The target is a KTSC domain-containing protein from Verrucomicrobiota.

Target sequence: MKVLFFPMVCLASFAVADDFKTNAGKEYKNVTVSRIEPDGIVVKTKSGITKVYFTELPREVQDRFHYDPQKATAFSAEQSANYAAHQKQEEEAQHQQEEAAAKNKAILAQQEAAKNRIQSLQNRYAALQREEDTLLQQIGEAKQPGPAHRVGKKLEHQPNPQKSQLPLLQSHLSDVRHEKKQVSKELEKAQR

Starting minibinder sequence: MEARPLPREYMSFDAFRAWLEKNLGVARRQLAQAIAEGAPPEVVAGYERAERQLLEIRRQLLL

Co-folded model of the target and the binder:
Amino acid sequence: MKVLFFPMVCLASFAVADDFKTNAGKEYKNVTVSRIEPDGIVVKTKSGITKVYFTELPREVQDRFHYDPQKATAFSAEQSANYAAHQKQEEEAQHQQEEAAAKNKAILAQQEAAKNRIQSLQNRYAALQREEDTLLQQIGEAKQPGPAHRVGKKLEHQPNPQKSQLPLLQSHLSDVRHEKKQVSKELEKAQR
Amino acid sequence: MEARPLPREYMSFDAFRAWLEKNLGVARRQLAQAIAEGAPPEVVAGYERAERQLLEIRRQLLL
Repeated sequence: MKVLFFPMVCLASFAVADDFKTNAGKEYKNVTVSRIEPDGIVVKTKSGITKVYFTELPREVQDRFHYDPQKATAFSAEQSANYAAHQKQEEEAQHQQEEAAAKNKAILAQQEAAKNRIQSLQNRYAALQREEDTLLQQIGEAKQPGPAHRVGKKLEHQPNPQKSQLPLLQSHLSDVRHEKKQVSKELEKAQR
Repeated sequence: MEARPLPREYMSFDAFRAWLEKNLGVARRQLAQAIAEGAPPEVVAGYERAERQLLEIRRQLLL
């Protein structure tokens, strides 16, 4: 228990509850000064924490806390520099995280595109194989003799109606085989 | 390295606790990284100082 009470300045069981009024008229009632910094005081209210700067406070309050304007100016400048450094560090860390995420997304997209390309080339090759097989069958049929019939003692064949298509079928076969070779080359590059 | 300065504006106790826990976590990760990278002793001491400053702020304002 403080014996030194006689003005109202004495402690009240000992959380130091205090009242402050700024030069602009803002009041801080029943607050505790928890930290003194060169440029102001950090006070605890019922609900939270705030800093009150000595430049906002009357000279009587400034004198009570031994306010030194030169030390306060140096401290404020240092705090501003520290704040800017932390902001820059956070921005750089966020930028690096965003770059890493973009790089990983690009790598995954490239891997997916490469898989899709291989699958498309394999599907194309299988389709060309089926077309080649069809053309070989059609060419074989076009090379067959037509229906047979008898002319005297000789067995003669009617013209095969498909025979006139042989040059076109063989040209298509050559084109299909060329494309199969190109697709096979692209598959080798894609799987390398 | 100096601890991150207190915010200039009013903070509720819940907001301040969240701010403090976030910044303690950042400071501890930075310290652990500096040790893992084999940083010079004075650099490690700077990160240790930043952590201690935040712990002192916690003691003064939450305890």

Every structure and every effect on binding described here is computed, not measured.

## Variant 1

What happens on changing binder glutamate 2 to leucine?

Prediction: The variant ranks worse than the starting design, which remains the baseline. Glu2, in the binder's opening loop, rests against target Asn82 and hydrogen-bonds through its backbone to target His86, but lies near the like-charged target Glu78. Leucine removes that repulsion yet cannot be placed reliably, perhaps because these polar surroundings suit it poorly.

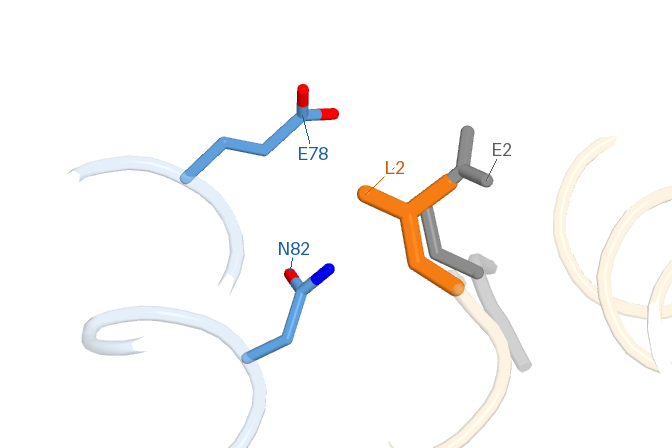
Glutamate 2 (gray) to leucine (orange), with target Glu78 and Asn82 in blue. The close-ups each come from a single predicted structure, whose polar contacts are dashed; the text follows the consensus of the predictions, so the two can differ.

## Variant 2

How does changing binder tyrosine 10 to leucine fare?

Prediction: Predicted binding is reduced. Loop residue Tyr10 hydrogen-bonds to target Ser47 and lies against target Gly48 and Thr50. With leucine the binding arrangement is uncertain, suggesting that a flat ring covers this patch better.

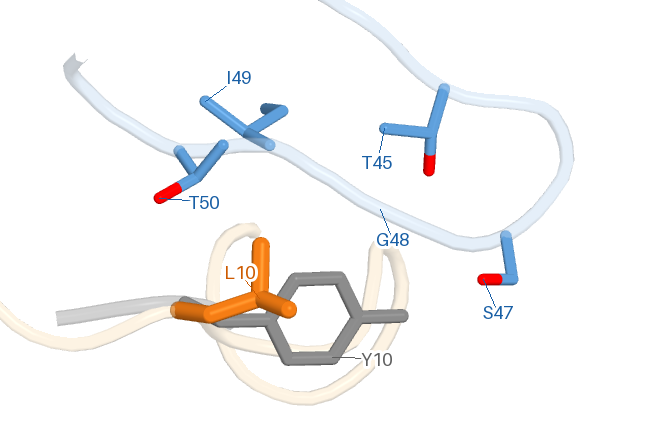
Tyrosine 10 to leucine, overlaid on the baseline pose, near target Ser47, Gly48 and Thr50.

## Variant 3

What about binder methionine 1 to phenylalanine?

Prediction: The edit is computed to be unfavorable. The terminal Met1 only grazes target His86 and Gln89, and the variant has no dependable placement. Such light contacts do not explain the loss.

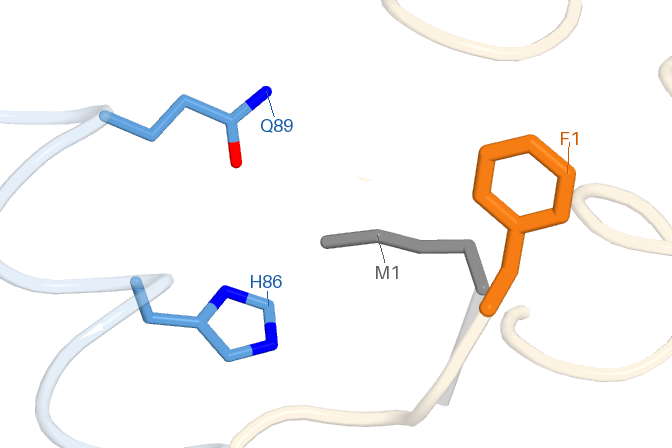
Methionine 1 to phenylalanine, overlaid on the baseline pose, near target His86 and Gln89.

## Variant 4

What follows from changing binder glutamate 2 to asparagine?

Prediction: Predicted binding is improved, and this becomes the baseline. Asn2 keeps the backbone hydrogen bond to target His86 and replaces repulsion from target Glu78 with a hydrogen bond. Leucine also removed the charge, so staying polar probably matters.

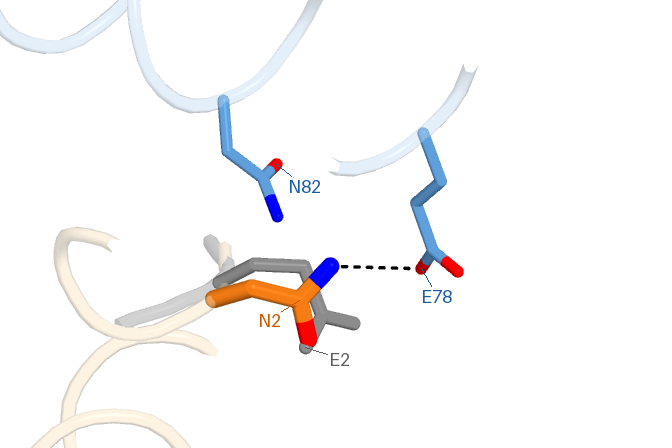
Glutamate 2 to asparagine, beside target Glu78 and Asn82.

## Variant 5

What is the effect of binder arginine 4 to proline?

Prediction: The edit is predicted to boost binding and is kept. Pro4 still touches target His86, but gives up arginine's backbone hydrogen bond to it and the salt bridge to target Glu90. Binder Lys22 now pairs with Glu90, binder Leu6 meets target Val42, and binder Tyr10 bonds to the backbone of target Gly48. Proline may stiffen the loop in a useful shape.

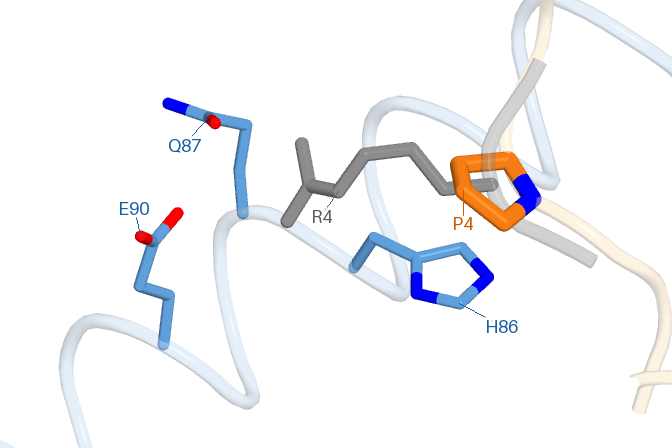
Arginine 4 to proline, beside target His86, Gln87 and Glu90.

## Variant 6

How does binder leucine 61 to phenylalanine compare?

Prediction: It ranks worse. Leu61, in the second helix, nestles against target Ser34, Val42, Lys44 and Ile49. Phenylalanine keeps a backbone hydrogen bond to Lys44 but trades packing there for target Arg35, while binder Tyr10 loses its bond to target Gly48. The larger ring may shift the binder.

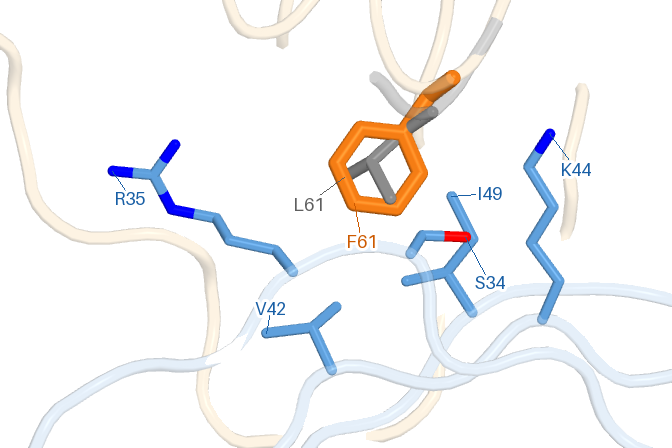
Leucine 61 to phenylalanine, among target Ser34, Arg35, Val42, Lys44 and Ile49.

## Variant 7

What if binder glutamine 30 to leucine accompanies leucine 61 to arginine?

Prediction: Predicted binding is greatly reduced. Gln30, in the first helix, makes a hydrogen bond to target Gln89 that leucine's side chain cannot. Arg61 would bring charge to target Val42 and Ile49, near the positive target Lys44. No reliable complex emerges, and either edit could be responsible.

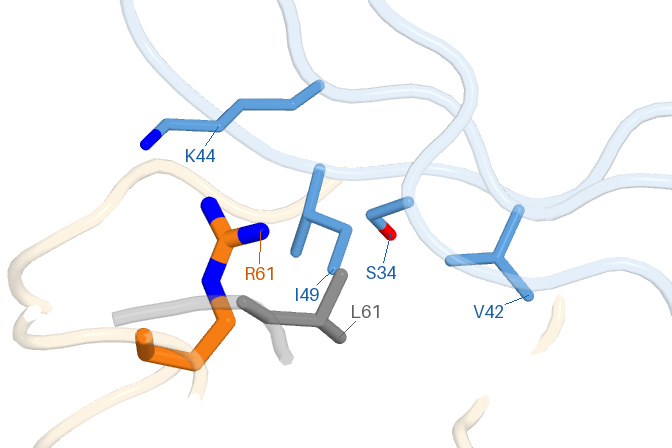
Leucine 61 to arginine, among target Ser34, Val42, Lys44 and Ile49.

## Variant 8

How do binder phenylalanine 13 to isoleucine and phenylalanine 16 to tyrosine fare together?

Prediction: The pair is predicted to be strongly deleterious. Both first-helix rings contact target Ile49, and Phe13 also covers target Lys44, Ser47 and Gly48. The variant's position is uncertain. Isoleucine may cover too little, or tyrosine's hydroxyl may be hard to bury.

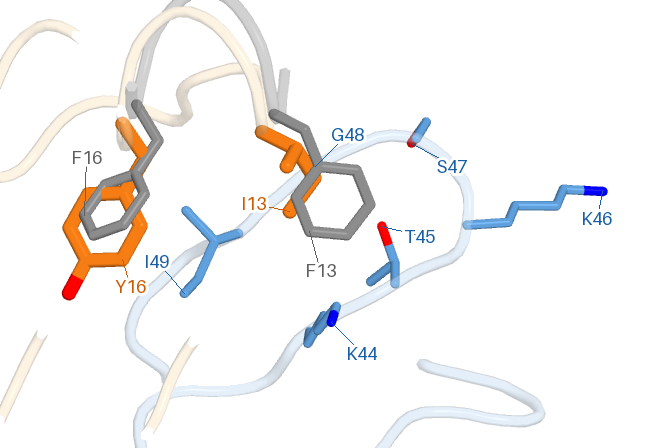
Phenylalanine 13 to isoleucine and phenylalanine 16 to tyrosine, with target Lys44 through Ile49.

## Variant 9

What comes of binder methionine 11 to proline with phenylalanine 16 to alanine?

Prediction: The variant ranks far worse. Loop residue Met11 forms a backbone hydrogen bond with target Ile49; proline, which lacks an amide hydrogen, does not. Ala16 hardly reaches Ile49, and binder Tyr10 loses its bonds to target Ser47 and Gly48. New links from binder Arg8 to target Thr50, Lys51 and Glu56 apparently cannot compensate.

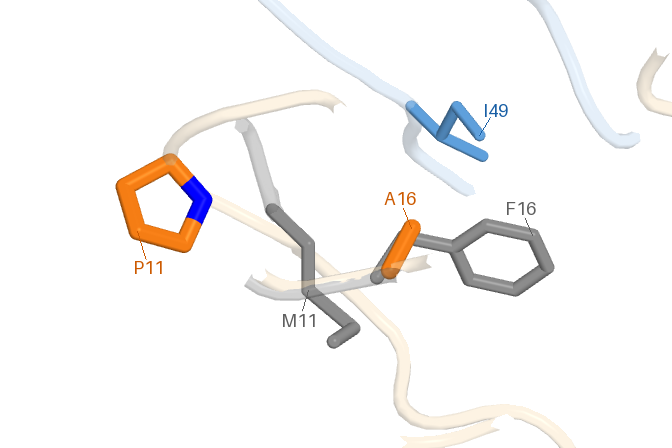
Methionine 11 to proline and phenylalanine 16 to alanine, with target Ile49.

## Variant 10

What about binder tyrosine 10 to phenylalanine plus isoleucine 35 to arginine?

Prediction: Together they are computed to be favorable, and both enter the baseline. Phe10 gives up tyrosine's hydrogen bonds but lies against target Ser47, Gly48 and Thr50, suggesting that the ring matters more than the hydroxyl. Binder Leu61 stops packing against target Lys44. First-helix position 35 has no consistent target contact before or after, so the contacts leave the gain unexplained.

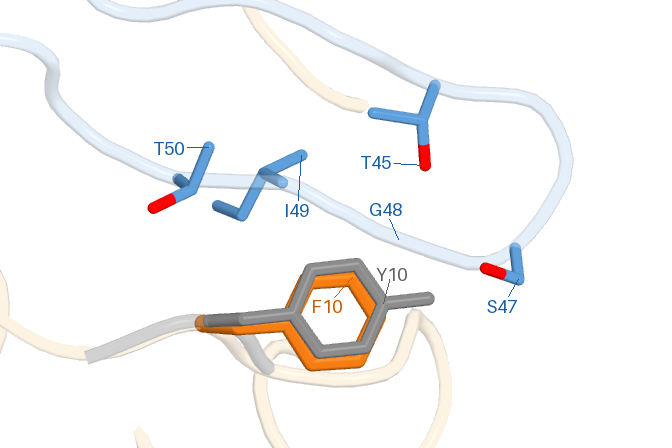
Tyrosine 10 to phenylalanine, near target Ser47, Gly48 and Thr50.

## Variant 11

What happens with binder serine 12 to aspartate and leucine 61 to phenylalanine?

Prediction: Predicted binding is essentially unchanged, so the baseline stands. Either residue at loop position 12 merely brushes target Ser47 and Gly48. Phe61 reaches target Arg35 but loses the backbone bond to target Lys44. Binder Phe10 loses its packing, while binder Asn2 bonds to target Asn82 and binder Arg8 engages target Lys51 and Glu56. Gains and losses may cancel.

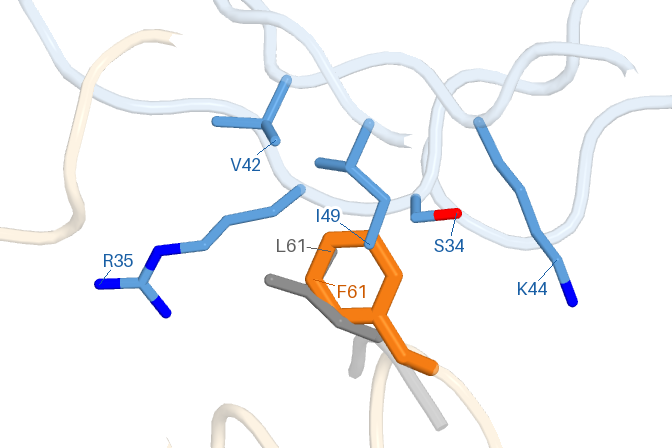
Leucine 61 to phenylalanine, with target Arg35, Val42, Lys44 and Ile49.

## Variant 12

How does binder serine 12 to glutamate fare?

Prediction: It is predicted to diminish binding sharply. Ser12 scarcely meets target Ser47 and Gly48, and the glutamate variant cannot be positioned with confidence. The contacts offer no explanation, and charge alone seems insufficient, since aspartate was tolerated alongside Phe61.

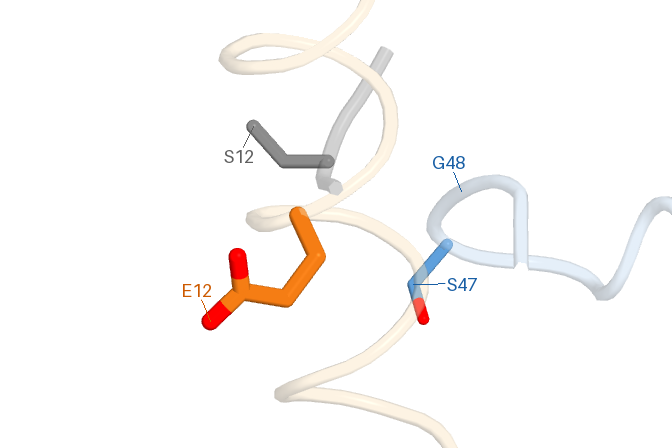
Serine 12 to glutamate, overlaid on the baseline pose, near target Ser47 and Gly48.

## Variant 13

What does binder methionine 11 to glycine do?

Prediction: The edit is computed to be highly unfavorable. Glycine could in principle keep Met11's backbone bond to target Ile49, yet no trustworthy arrangement appears. Removing the side chain may leave the loop too flexible.

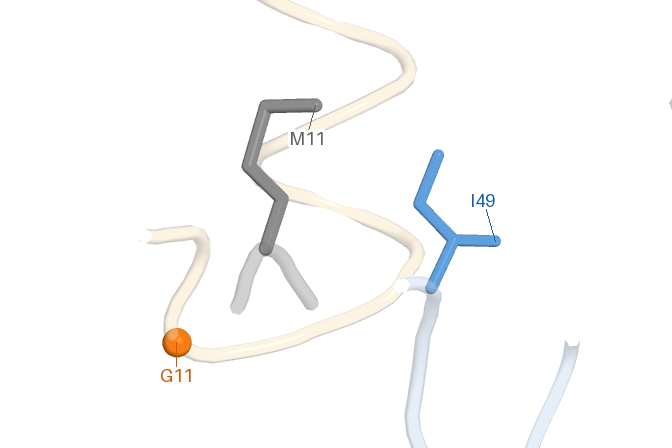
Methionine 11 to glycine, overlaid on the baseline pose, near target Ile49.

## Variant 14

What results from binder methionine 11 to leucine with phenylalanine 16 to alanine?

Prediction: The pair is predicted to be beneficial and is carried forward. Leu11 loses the backbone bond to target Ile49, which Ala16 only grazes. Binder Phe10 leaves its former patch for Ile49, and binder Arg8 gains backbone bonds to target Thr50 and Lys51 and a salt bridge to target Glu56. Leucine may support this rearrangement better than proline did, though the baselines differ and neither edit is tested alone.

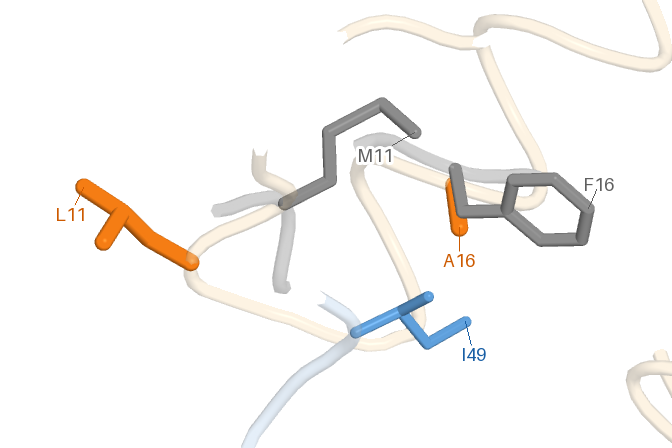
Methionine 11 to leucine and phenylalanine 16 to alanine, with target Ile49.

## Variant 15

How do binder asparagine 2 to leucine and alanine 3 to glutamine compare with the baseline?

Prediction: They rank far worse and are not kept. Leu2 loses asparagine's packing against target Asn82 and its backbone bond to target His86, while position 3 stays peripheral. Binder Met1 no longer rests on His86, and binder Gln30 loses its bond to target Gln89. This echoes variant 1, although Gln3 may contribute.

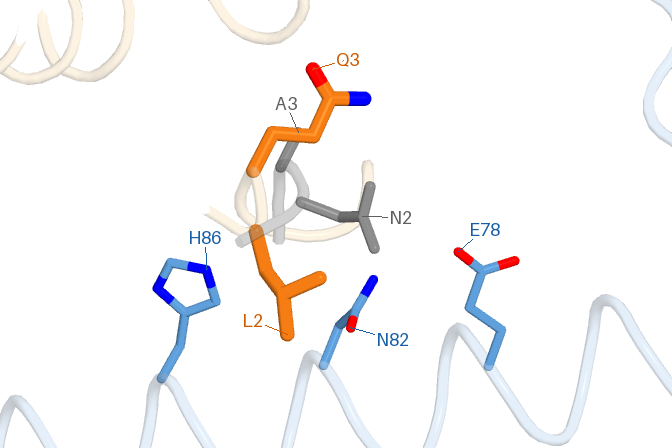
Asparagine 2 to leucine and alanine 3 to glutamine, near target Glu78, Asn82 and His86.

## What the predictions favor

Variant 14 is best overall and ranks far better than the start: MNAPPLPREFLSFDAARAWLEKNLGVARRQLAQARAEGAPPEVVAGYERAERQLLEIRRQLLL

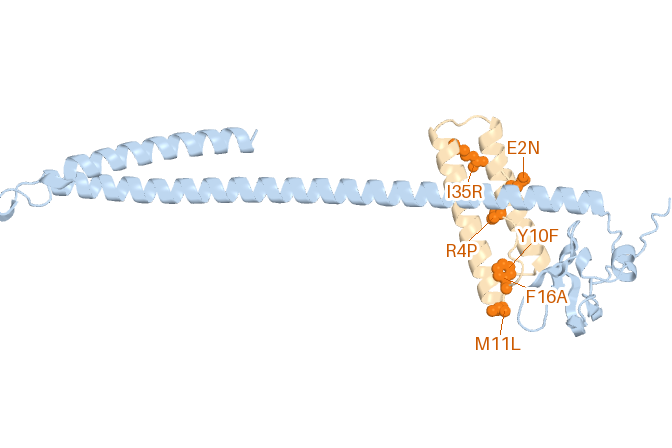
The final complex, with the target pale blue, the binder pale orange and side chains that differ from the start as orange spheres.

Along the target helix spanning Glu78 to Glu90, the predictions favor a neutral polar residue at binder position 2 and proline at 4. Binder Pro5 adds packing, while binder Lys22 and Gln30 supply charged and polar partners for target Glu90 and Gln89.

Around target Ile49 and Val42, they favor aromatic rings at binder positions 10 and 13 and leucine at 61, with binder Arg8 pairing with the target strand and reaching target Glu56. Binder Leu11 with Ala16, and Phe10 with Arg35, are supported only as pairs.

In the binder, the predictions disfavor leucine at 2 or 10, phenylalanine at 1 or on its own at 61, glycine at 11 and glutamate at 12. They also weigh against Pro11 with Ala16, Leu30 with Arg61, and Ile13 with Tyr16.